Client: How does the starting design sit on its target? It is a nanobody against the site-specific recombinase XerD from Alphaproteobacteria, with both chains numbered sequentially.

Target: MATLPIDRPVSPLRQRMIDDMTMRAMRSRTQHDYVRHVRAFAAFLRRSPDTATAEDVRRFQLHQREHGVGESVINGSVSALRFLFDVTLERPDLSRRPVLAHRPRSCLTY

Starting nanobody: DVQLQESGGGLVQAGGSLRLSCAASGSIIYFYNLGWWRQAPGKEREFVARIRRGGSTVLADSVKGRFTISIDSAENTLALQMNRLKPEDTAVYYCFAGTFDGYWGQGTQVTVSS

A model of the two together, with the target as the first chain:
């Protein structure tokens, strides 16, 4: 059996985002969190995030809600996606599409 | 979970040609970049060629003028056309597909005899 390569290159898109965060002096923990959030988005898409549409972002956030993702995680993913779209992909058309979690004010029925 | 399946490897005489193909699960146009790497016995894995969405390509200096990388959207495949093959091109060739993560095929053996 041939030995498979152990070392894998990091995706150029992922490395580009990491470089962008490093140039802005973001803390290592924040960079790790942003990478994790974008990875979840890419897994949801099954496509590279640079191919995302506004509808894709909407569907991702609906998916998070439907699976009980907490507000702090949703808001973290908003921050990560806004950075990816605005800074790394230079897609300002998408950078405002992620919506922060909002609690209903007066809902008595669920 | 992206799956990549390579084909087209084999034994060829020096000066000959081979065409490698890589089929991906899902649409190949959805990857940020696609490419080929190779590893000869006892050597480190090395870059061969890549193509980005939009058609921009980069080839390693050792293969420029001899290899061509292309995408066939209709067949949903990545291809590497290898011409004027030399014994030093002997290696296992790996397909790579990039989203935010990277995915590798299992490799196909290319052997170039004198």
């Amino acid at each position: 059996m041939a030995t498979l390569p152990i070392d894998r290159p990091v995706s150029p898109l992922r490395q580009r985002m990491i470089d962008d965060m490093t140039m802005r002096a973001m803390r290592s923990r924040t960079q790790h969190d942003y990478v994790r959030h974008v990875r979840a988005f890419a897994a949801f898409l099954r496509r590279s995030p640079d191919t995302a549409t506004a509808e894709d972002v909407r569907r991702f956030q609906l998916h998070q809600r439907e699976h009980g993702v907490g507000e702090s995680v949703i808001n973290g993913s908003v921050s990560a996606l806004r950075f990816l779209f605005d800074v790394t992909l230079e897609r300002p058309d998408l950078s405002r599409r992620p919506v922060l979690a909002h609690r209903p004010r007066s809902c008595l029925t669920y | 979970d992206v799956q990549l399946q390579e084909s087209g490897g084999g034994l060829v005489q020096a000066g000959g040609s081979l065409r490698l193909s890589c089929a991906a699960s899902g649409s190949i146009i959805y990857f940020y970049n696609l490419g080929w790497w190779r590893q000869a016995p006892g050597k480190e894995r090395e870059f061969v060629a890549r193509i980005r969405r939009g058609g921009s390509t980069v080839l390693a200096d050792s293969v420029k003028g001899r290899f061509t990388i292309s995408i066939d959207s209709a067949e949903n495949t990545l291809a590497l056309q290898m011409n004027r093959l030399k014994p030093e091109d002997t290696a296992v060739y790996y397909c790579f597909a990039g989203t935010f993560d990277g995915y590798w095929g299992q490799g196909t053996q290319v052997t170039v005899s004198s």

Consultant: No binder here has been made or tested, so structures and outcomes alike are computed. In the nanobody's CDR3, F100 nestles among target L13, R14, M17, V35, V38, R39 and P49, while D101 forms salt bridges with target R14 and R39. T99 hydrogen-bonds through the backbone to target S11 and rests against R47 and S48. In CDR1, Y32 lies against target P12, L13 and D50 and hydrogen-bonds to R16. CDR2's R53 pairs with target D50, and framework residues meet the target's N-terminal loop.

Client: Taking the start as the current lead, should Y32→V with F96→M be considered a downgrade?

Consultant: Yes, a predicted downgrade. The start has Y32's ring against target P12, L13 and D50, and CDR3's F96 against target P9. With both aromatics replaced, no reliable pose emerges, and neither swap can be blamed separately.

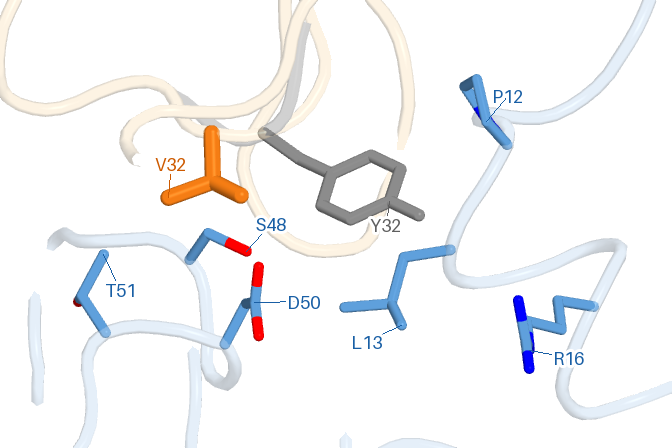
Y32→V near target P12, L13, R16 and D50, with the old side chain gray, the new one orange and target residues blue. These views use one predicted model apiece and draw its polar contacts as dashes; the text counts only contacts that most of the models share.

Client: True or false: Y30→G with G98→A changes binding very little.

Consultant: False; predicted binding improves. CDR1 position 30 gives up its contact with target R47 but keeps a backbone hydrogen bond to S48, which needs no side chain. In CDR3, A98's methyl reaches target S11, where glycine had no steady contact. Either swap could be responsible, and both enter the current lead.

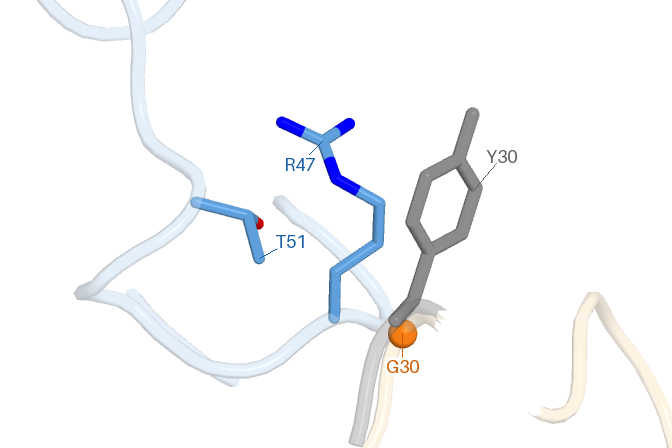
Y30→G beside target R47 and T51.

Client: Is it correct that N33→E, in CDR1, outperforms the current lead?

Consultant: Correct; it is predicted to bind better, and E33 is kept. Both side chains rest on target P12, so the contacts don't explain the gain. A negative charge may suit this arginine-rich surface, though no new salt bridge appears.

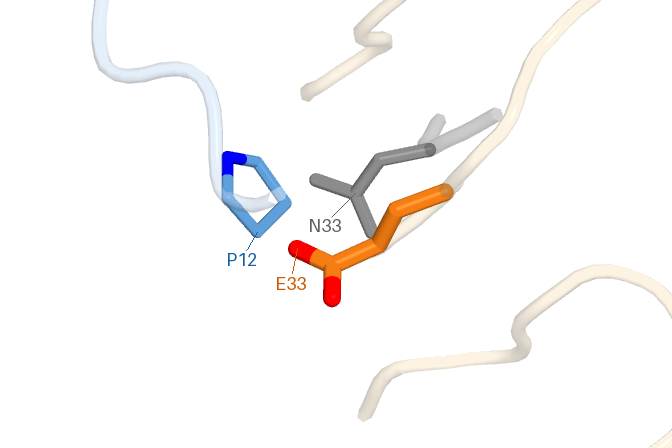
N33→E beside target P12.

Client: Is Y32→R likely to make the binder stickier?

Consultant: No, it is predicted to be far less sticky. Arginine forms a salt bridge with target D50 but gives up tyrosine's packing on P12 and L13 and its bond to R16. The pose shifts, and binder T99 loses its hydrogen bond to target S11. A charge pair seems a poor substitute for the ring.

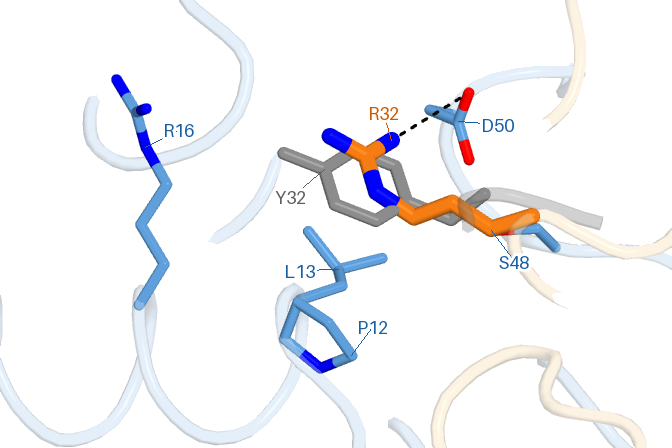
Y32→R near target P12, L13, R16 and D50.

Client: Tell me whether G30→Y with T99→N affects binding.

Consultant: It seems to: predicted binding weakens. The restored tyrosine leans on target R47 again, while N99 loses threonine's contact with that residue, keeping those with S11 and S48. Reaching R47 from CDR1 apparently doesn't compensate, although the swaps aren't separated here.

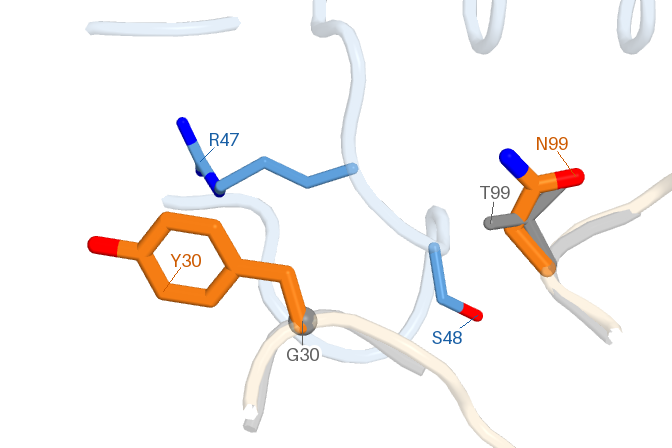
T99→N and G30→Y beside target R47 and S48.

Client: Would R52→Y with T99→E count as a downgrade?

Consultant: Yes, a large predicted downgrade. In the current lead, CDR2's R52 only grazes target P12, while T99 fits against S11, R47 and S48. The variant has no dependable pose. Glutamate might look attractive beside target R47, but nothing here supports that pairing.

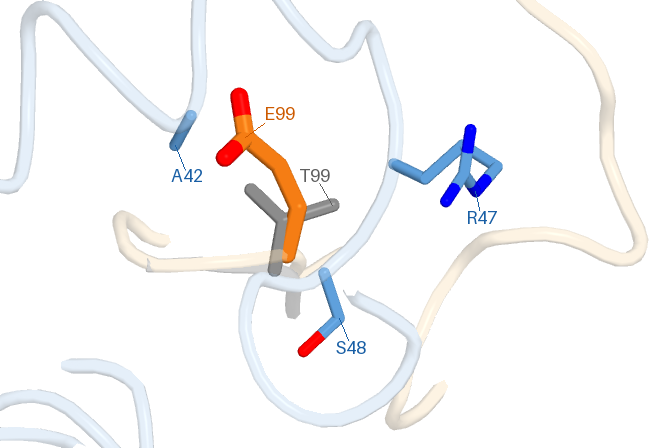
T99→E near target A42, R47 and S48.

Client: True or false: A98→G with G102→D makes little difference.

Consultant: False; predicted binding deteriorates sharply. CDR3's G102 scarcely meets the target, whereas aspartate touches V10 and S11, hydrogen-bonds to the S11 backbone and pairs with R14. Meanwhile, binder position 98 loses its contact with target S11. The missing methyl, or the cost of burying a charge, may outweigh the new bonds.

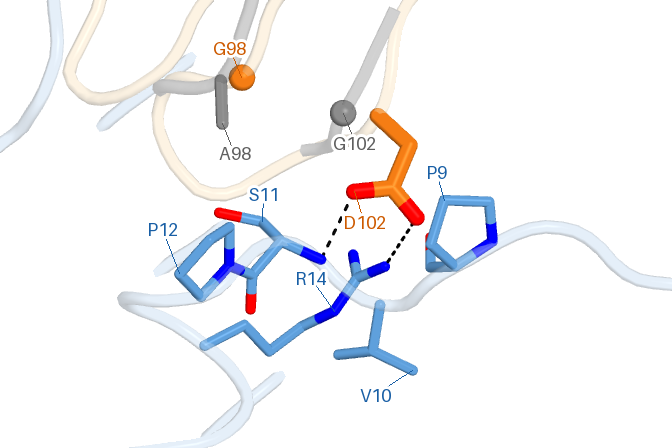
G102→D and A98→G near target V10, S11 and R14.

Client: Is it correct that Y32→S with F96→Y beats the current lead?

Consultant: Incorrect; it is predicted to underperform badly. Serine only brushes target P12 and D50, where the ring packed firmly. Y96 gains a hydrogen bond to the backbone of target P9, but binder T99 loses its bond to S11. Losing the ring at 32 is a plausible cause, though it isn't isolated.

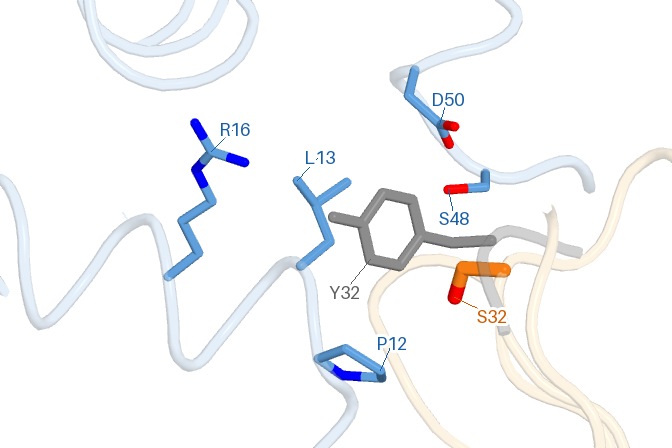
Y32→S near target P12, L13, R16 and D50.

Client: Is G30→L with R52→Q likely to be stickier?

Consultant: No, likely less sticky, by the prediction. Leucine adds contact with target R47 and keeps the backbone bond to S48, while Q52 loses arginine's faint touch on target P12. The pose also shifts, so the added contact may come at the expense of the overall fit.

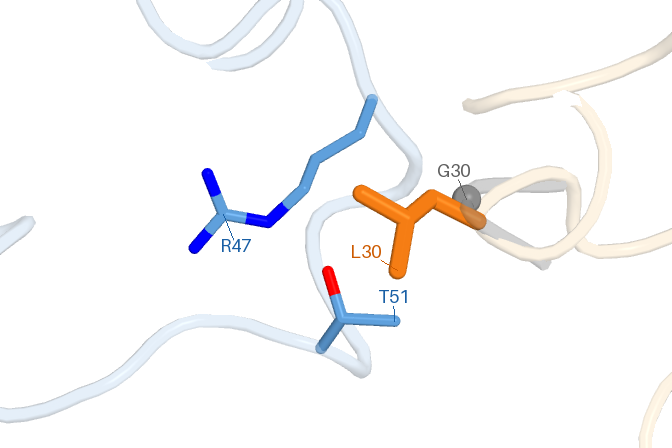
G30→L beside target R47 and T51.

Client: Tell me whether R53→G with G102→A affects binding.

Consultant: It seems to: predicted binding improves, and both swaps join the current lead. G53 gives up the salt bridge to target D50, while A102 settles against target V10, which glycine hardly reached. A methyl suits that nonpolar neighbor, and the salt bridge appears dispensable, but the credit can't be divided.

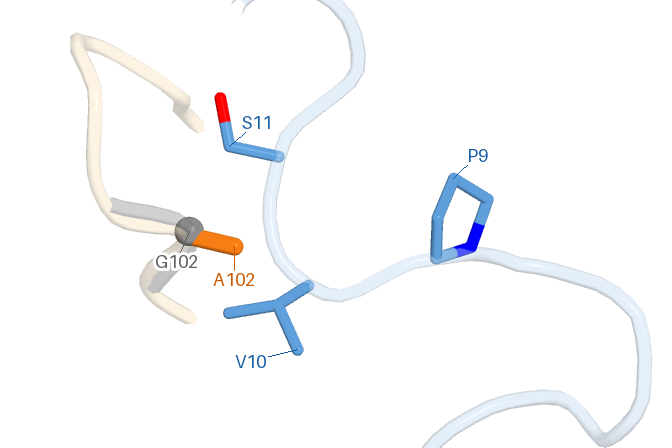
G102→A near target P9, V10 and S11.

Client: Should T99→N on its own be considered a downgrade?

Consultant: Yes, a predicted downgrade. Asparagine keeps the backbone bond to target S11 and the contact with S48, but no longer packs on R47. With nothing else swapped, this suggests that threonine's compact, branched shape fits that spot better.

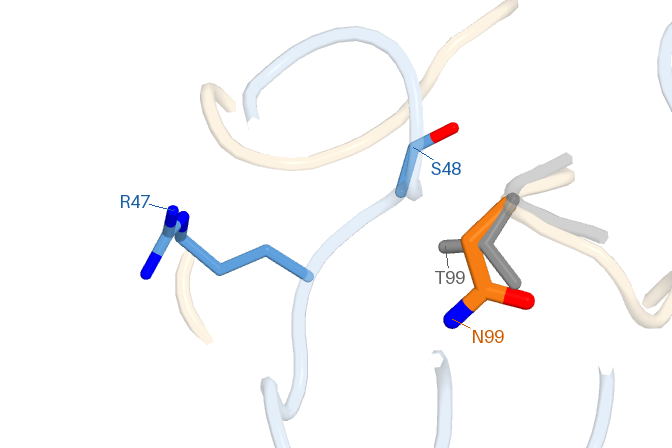
T99→N beside target R47 and S48.

Client: True or false: G30→Y with T99→I leaves binding much the same.

Consultant: False; predicted binding falls steeply. Y30 and I99 both touch target R47, but position 99 loses S48 and the bond to S11. Next door, binder F100 loses its backbone bond to target R14 and its contact with P49. Isoleucine is branched like threonine, yet larger and without a hydroxyl, so it may unseat the loop.

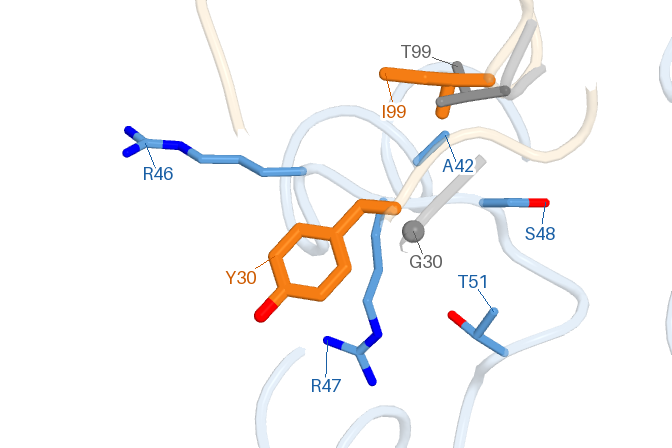
T99→I and G30→Y near target R46, R47 and S48.

Client: Is it correct that G30→Q with F100→I outperforms the current lead?

Consultant: Incorrect; the prediction is far worse. Q30 trades the backbone bond to target S48 for contact with R46. I100 still touches target L13, R14, V38 and R39, but misses M17, V35 and P49 and loses the backbone bond to R14. The pose shifts, pulling binder T99 off target R47 and S48. Isoleucine probably underfills the pocket, though Q30 may contribute.

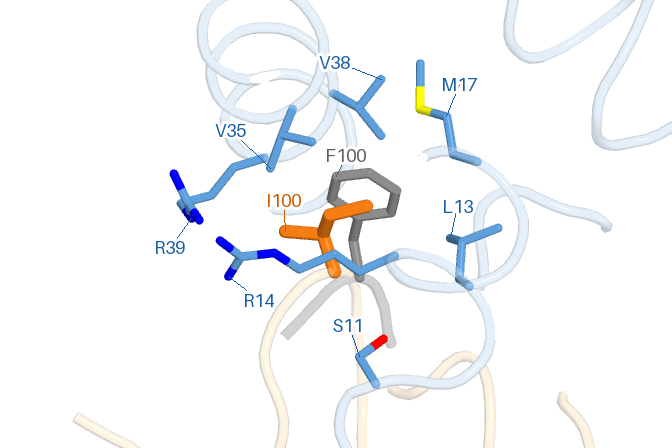
F100→I among target L13, R14, M17, V35, V38 and R39.

Client: Would T99→Y with D101→Q make the binder stickier?

Consultant: No, it is expected to be much less sticky. No trustworthy pose is found, so I can only reason from the current lead. Neutral glutamine cannot reproduce D101's salt bridges to target R14 and R39, and tyrosine may be too bulky for threonine's place by target R47 and S48.

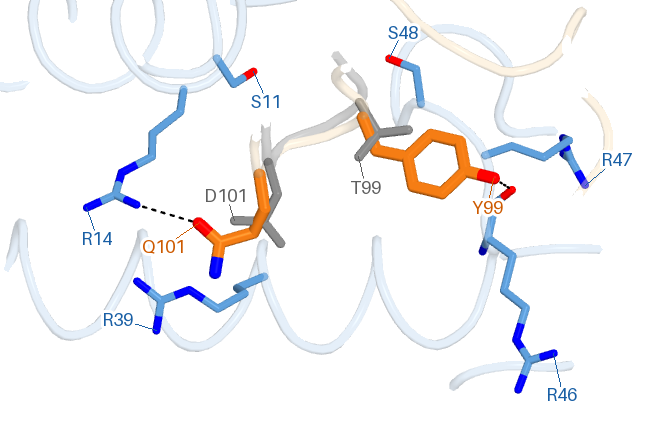
T99→Y and D101→Q near target R14, R39, R47 and S48.

Client: Tell me whether T99→S with A102→V affects binding.

Consultant: It seems to: predicted binding weakens greatly. Serine, lacking threonine's methyl, keeps target S11 and S48 but loses R47. V102 touches target S11 instead of V10, while binder A98 comes off S11 and F96 off P12. Valine may crowd a space that suits alanine, though either swap could do the damage.

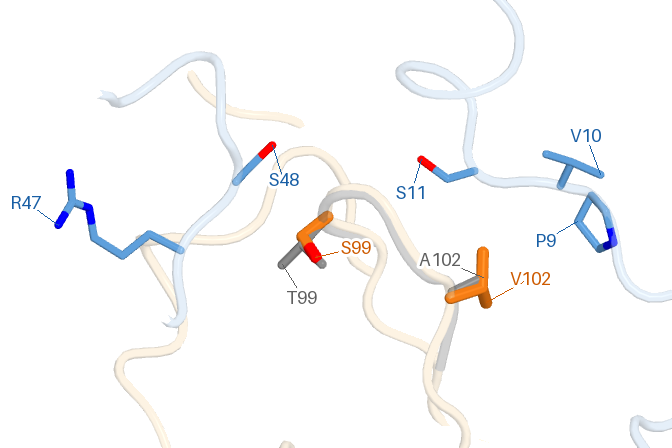
T99→S and A102→V near target V10, S11, R47 and S48.

Client: Is Y32→F with F96→Y a downgrade?

Consultant: Yes, a large one in the prediction. F32 packs on target P12, L13 and D50 just as tyrosine does. Y96 loses phenylalanine's contact with target P12, and binder R52 ends up near target R16, where like charges repel. Those changes may matter, but so might the missing hydroxyl at 32.

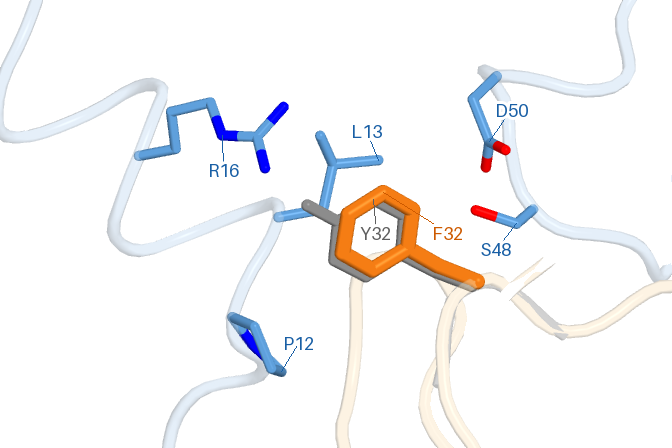
Y32→F near target P12, L13, R16 and D50.

Client: True or false: Y32→I alone changes binding very little.

Consultant: False; predicted binding deteriorates greatly. Tyrosine covers target P12, L13 and D50, while the isoleucine variant finds no convincing pose. Being hydrophobic seems insufficient here; the patch probably needs the reach and flat face of a ring.

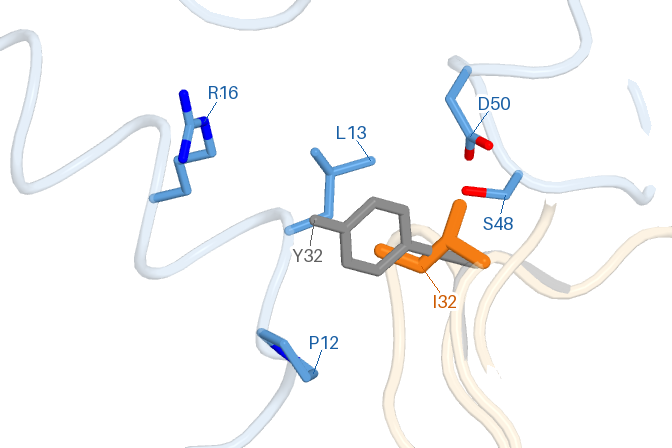
Y32→I, laid onto the earlier design's pose, near target P12, L13, R16 and D50.

Client: Is it correct that F31→L with F100→Y outperforms the current lead?

Consultant: Incorrect; it is predicted to do far worse. CDR1 position 31 only skims target S48 either way. Y100 keeps phenylalanine's pocket neighbors but loses the backbone bond to target R14, and binder A98 leaves S11. A hydroxyl may sit poorly in this largely nonpolar pocket, though L31 could also alter CDR1's shape.

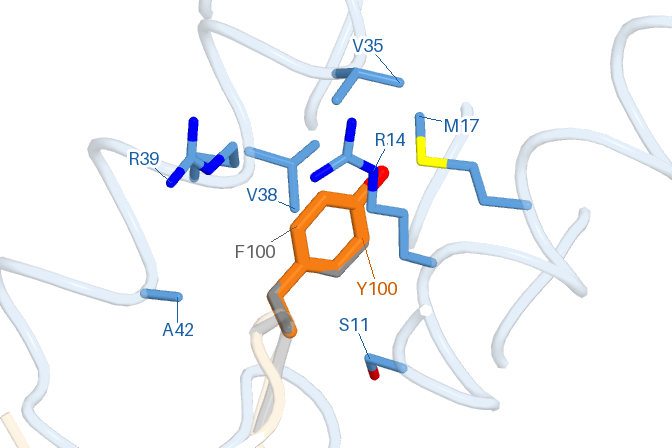
F100→Y among target R14, M17, V35, V38 and R39.

Client: Which design comes out best overall?

Consultant: The one carrying Y30→G, N33→E, R53→G, G98→A and G102→A. It has a confidently modelled interface and is predicted to bind far better than the start.

Final nanobody: DVQLQESGGGLVQAGGSLRLSCAASGSIIGFYELGWWRQAPGKEREFVARIRGGGSTVLADSVKGRFTISIDSAENTLALQMNRLKPEDTAVYYCFAATFDAYWGQGTQVTVSS

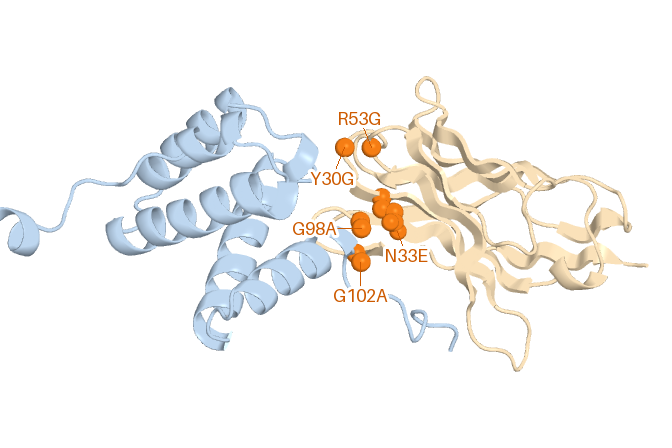
The whole final complex, with the target pale blue, the binder pale orange and side chains that differ from the start as orange spheres.

Client: What does this target want from a binder?

Consultant: The predictions favor a CDR3 with phenylalanine at 100, filling the pocket around target L13, M17, V35 and V38. Beside it, they favor threonine at 99 against target R47 and S48, and aspartate at 101 between target R14 and R39. Alanines at 98 and 102 fit closely against target S11 and V10, with F96 on P12. In CDR1, they favor tyrosine at 32 over target P12, L13 and D50, glutamate at 33, and glycine at 30, whose backbone bonds to target S48.

The evidence is most direct for binder positions 32, 33 and 99, which were swapped singly; the rest comes from paired swaps and modelled contacts. The predictions argue against removing the ring at 32, replacing T99 or F100, or going beyond alanine at 102. They also discourage chasing salt bridges or extra contacts at the expense of the close fit along target S11 to R14.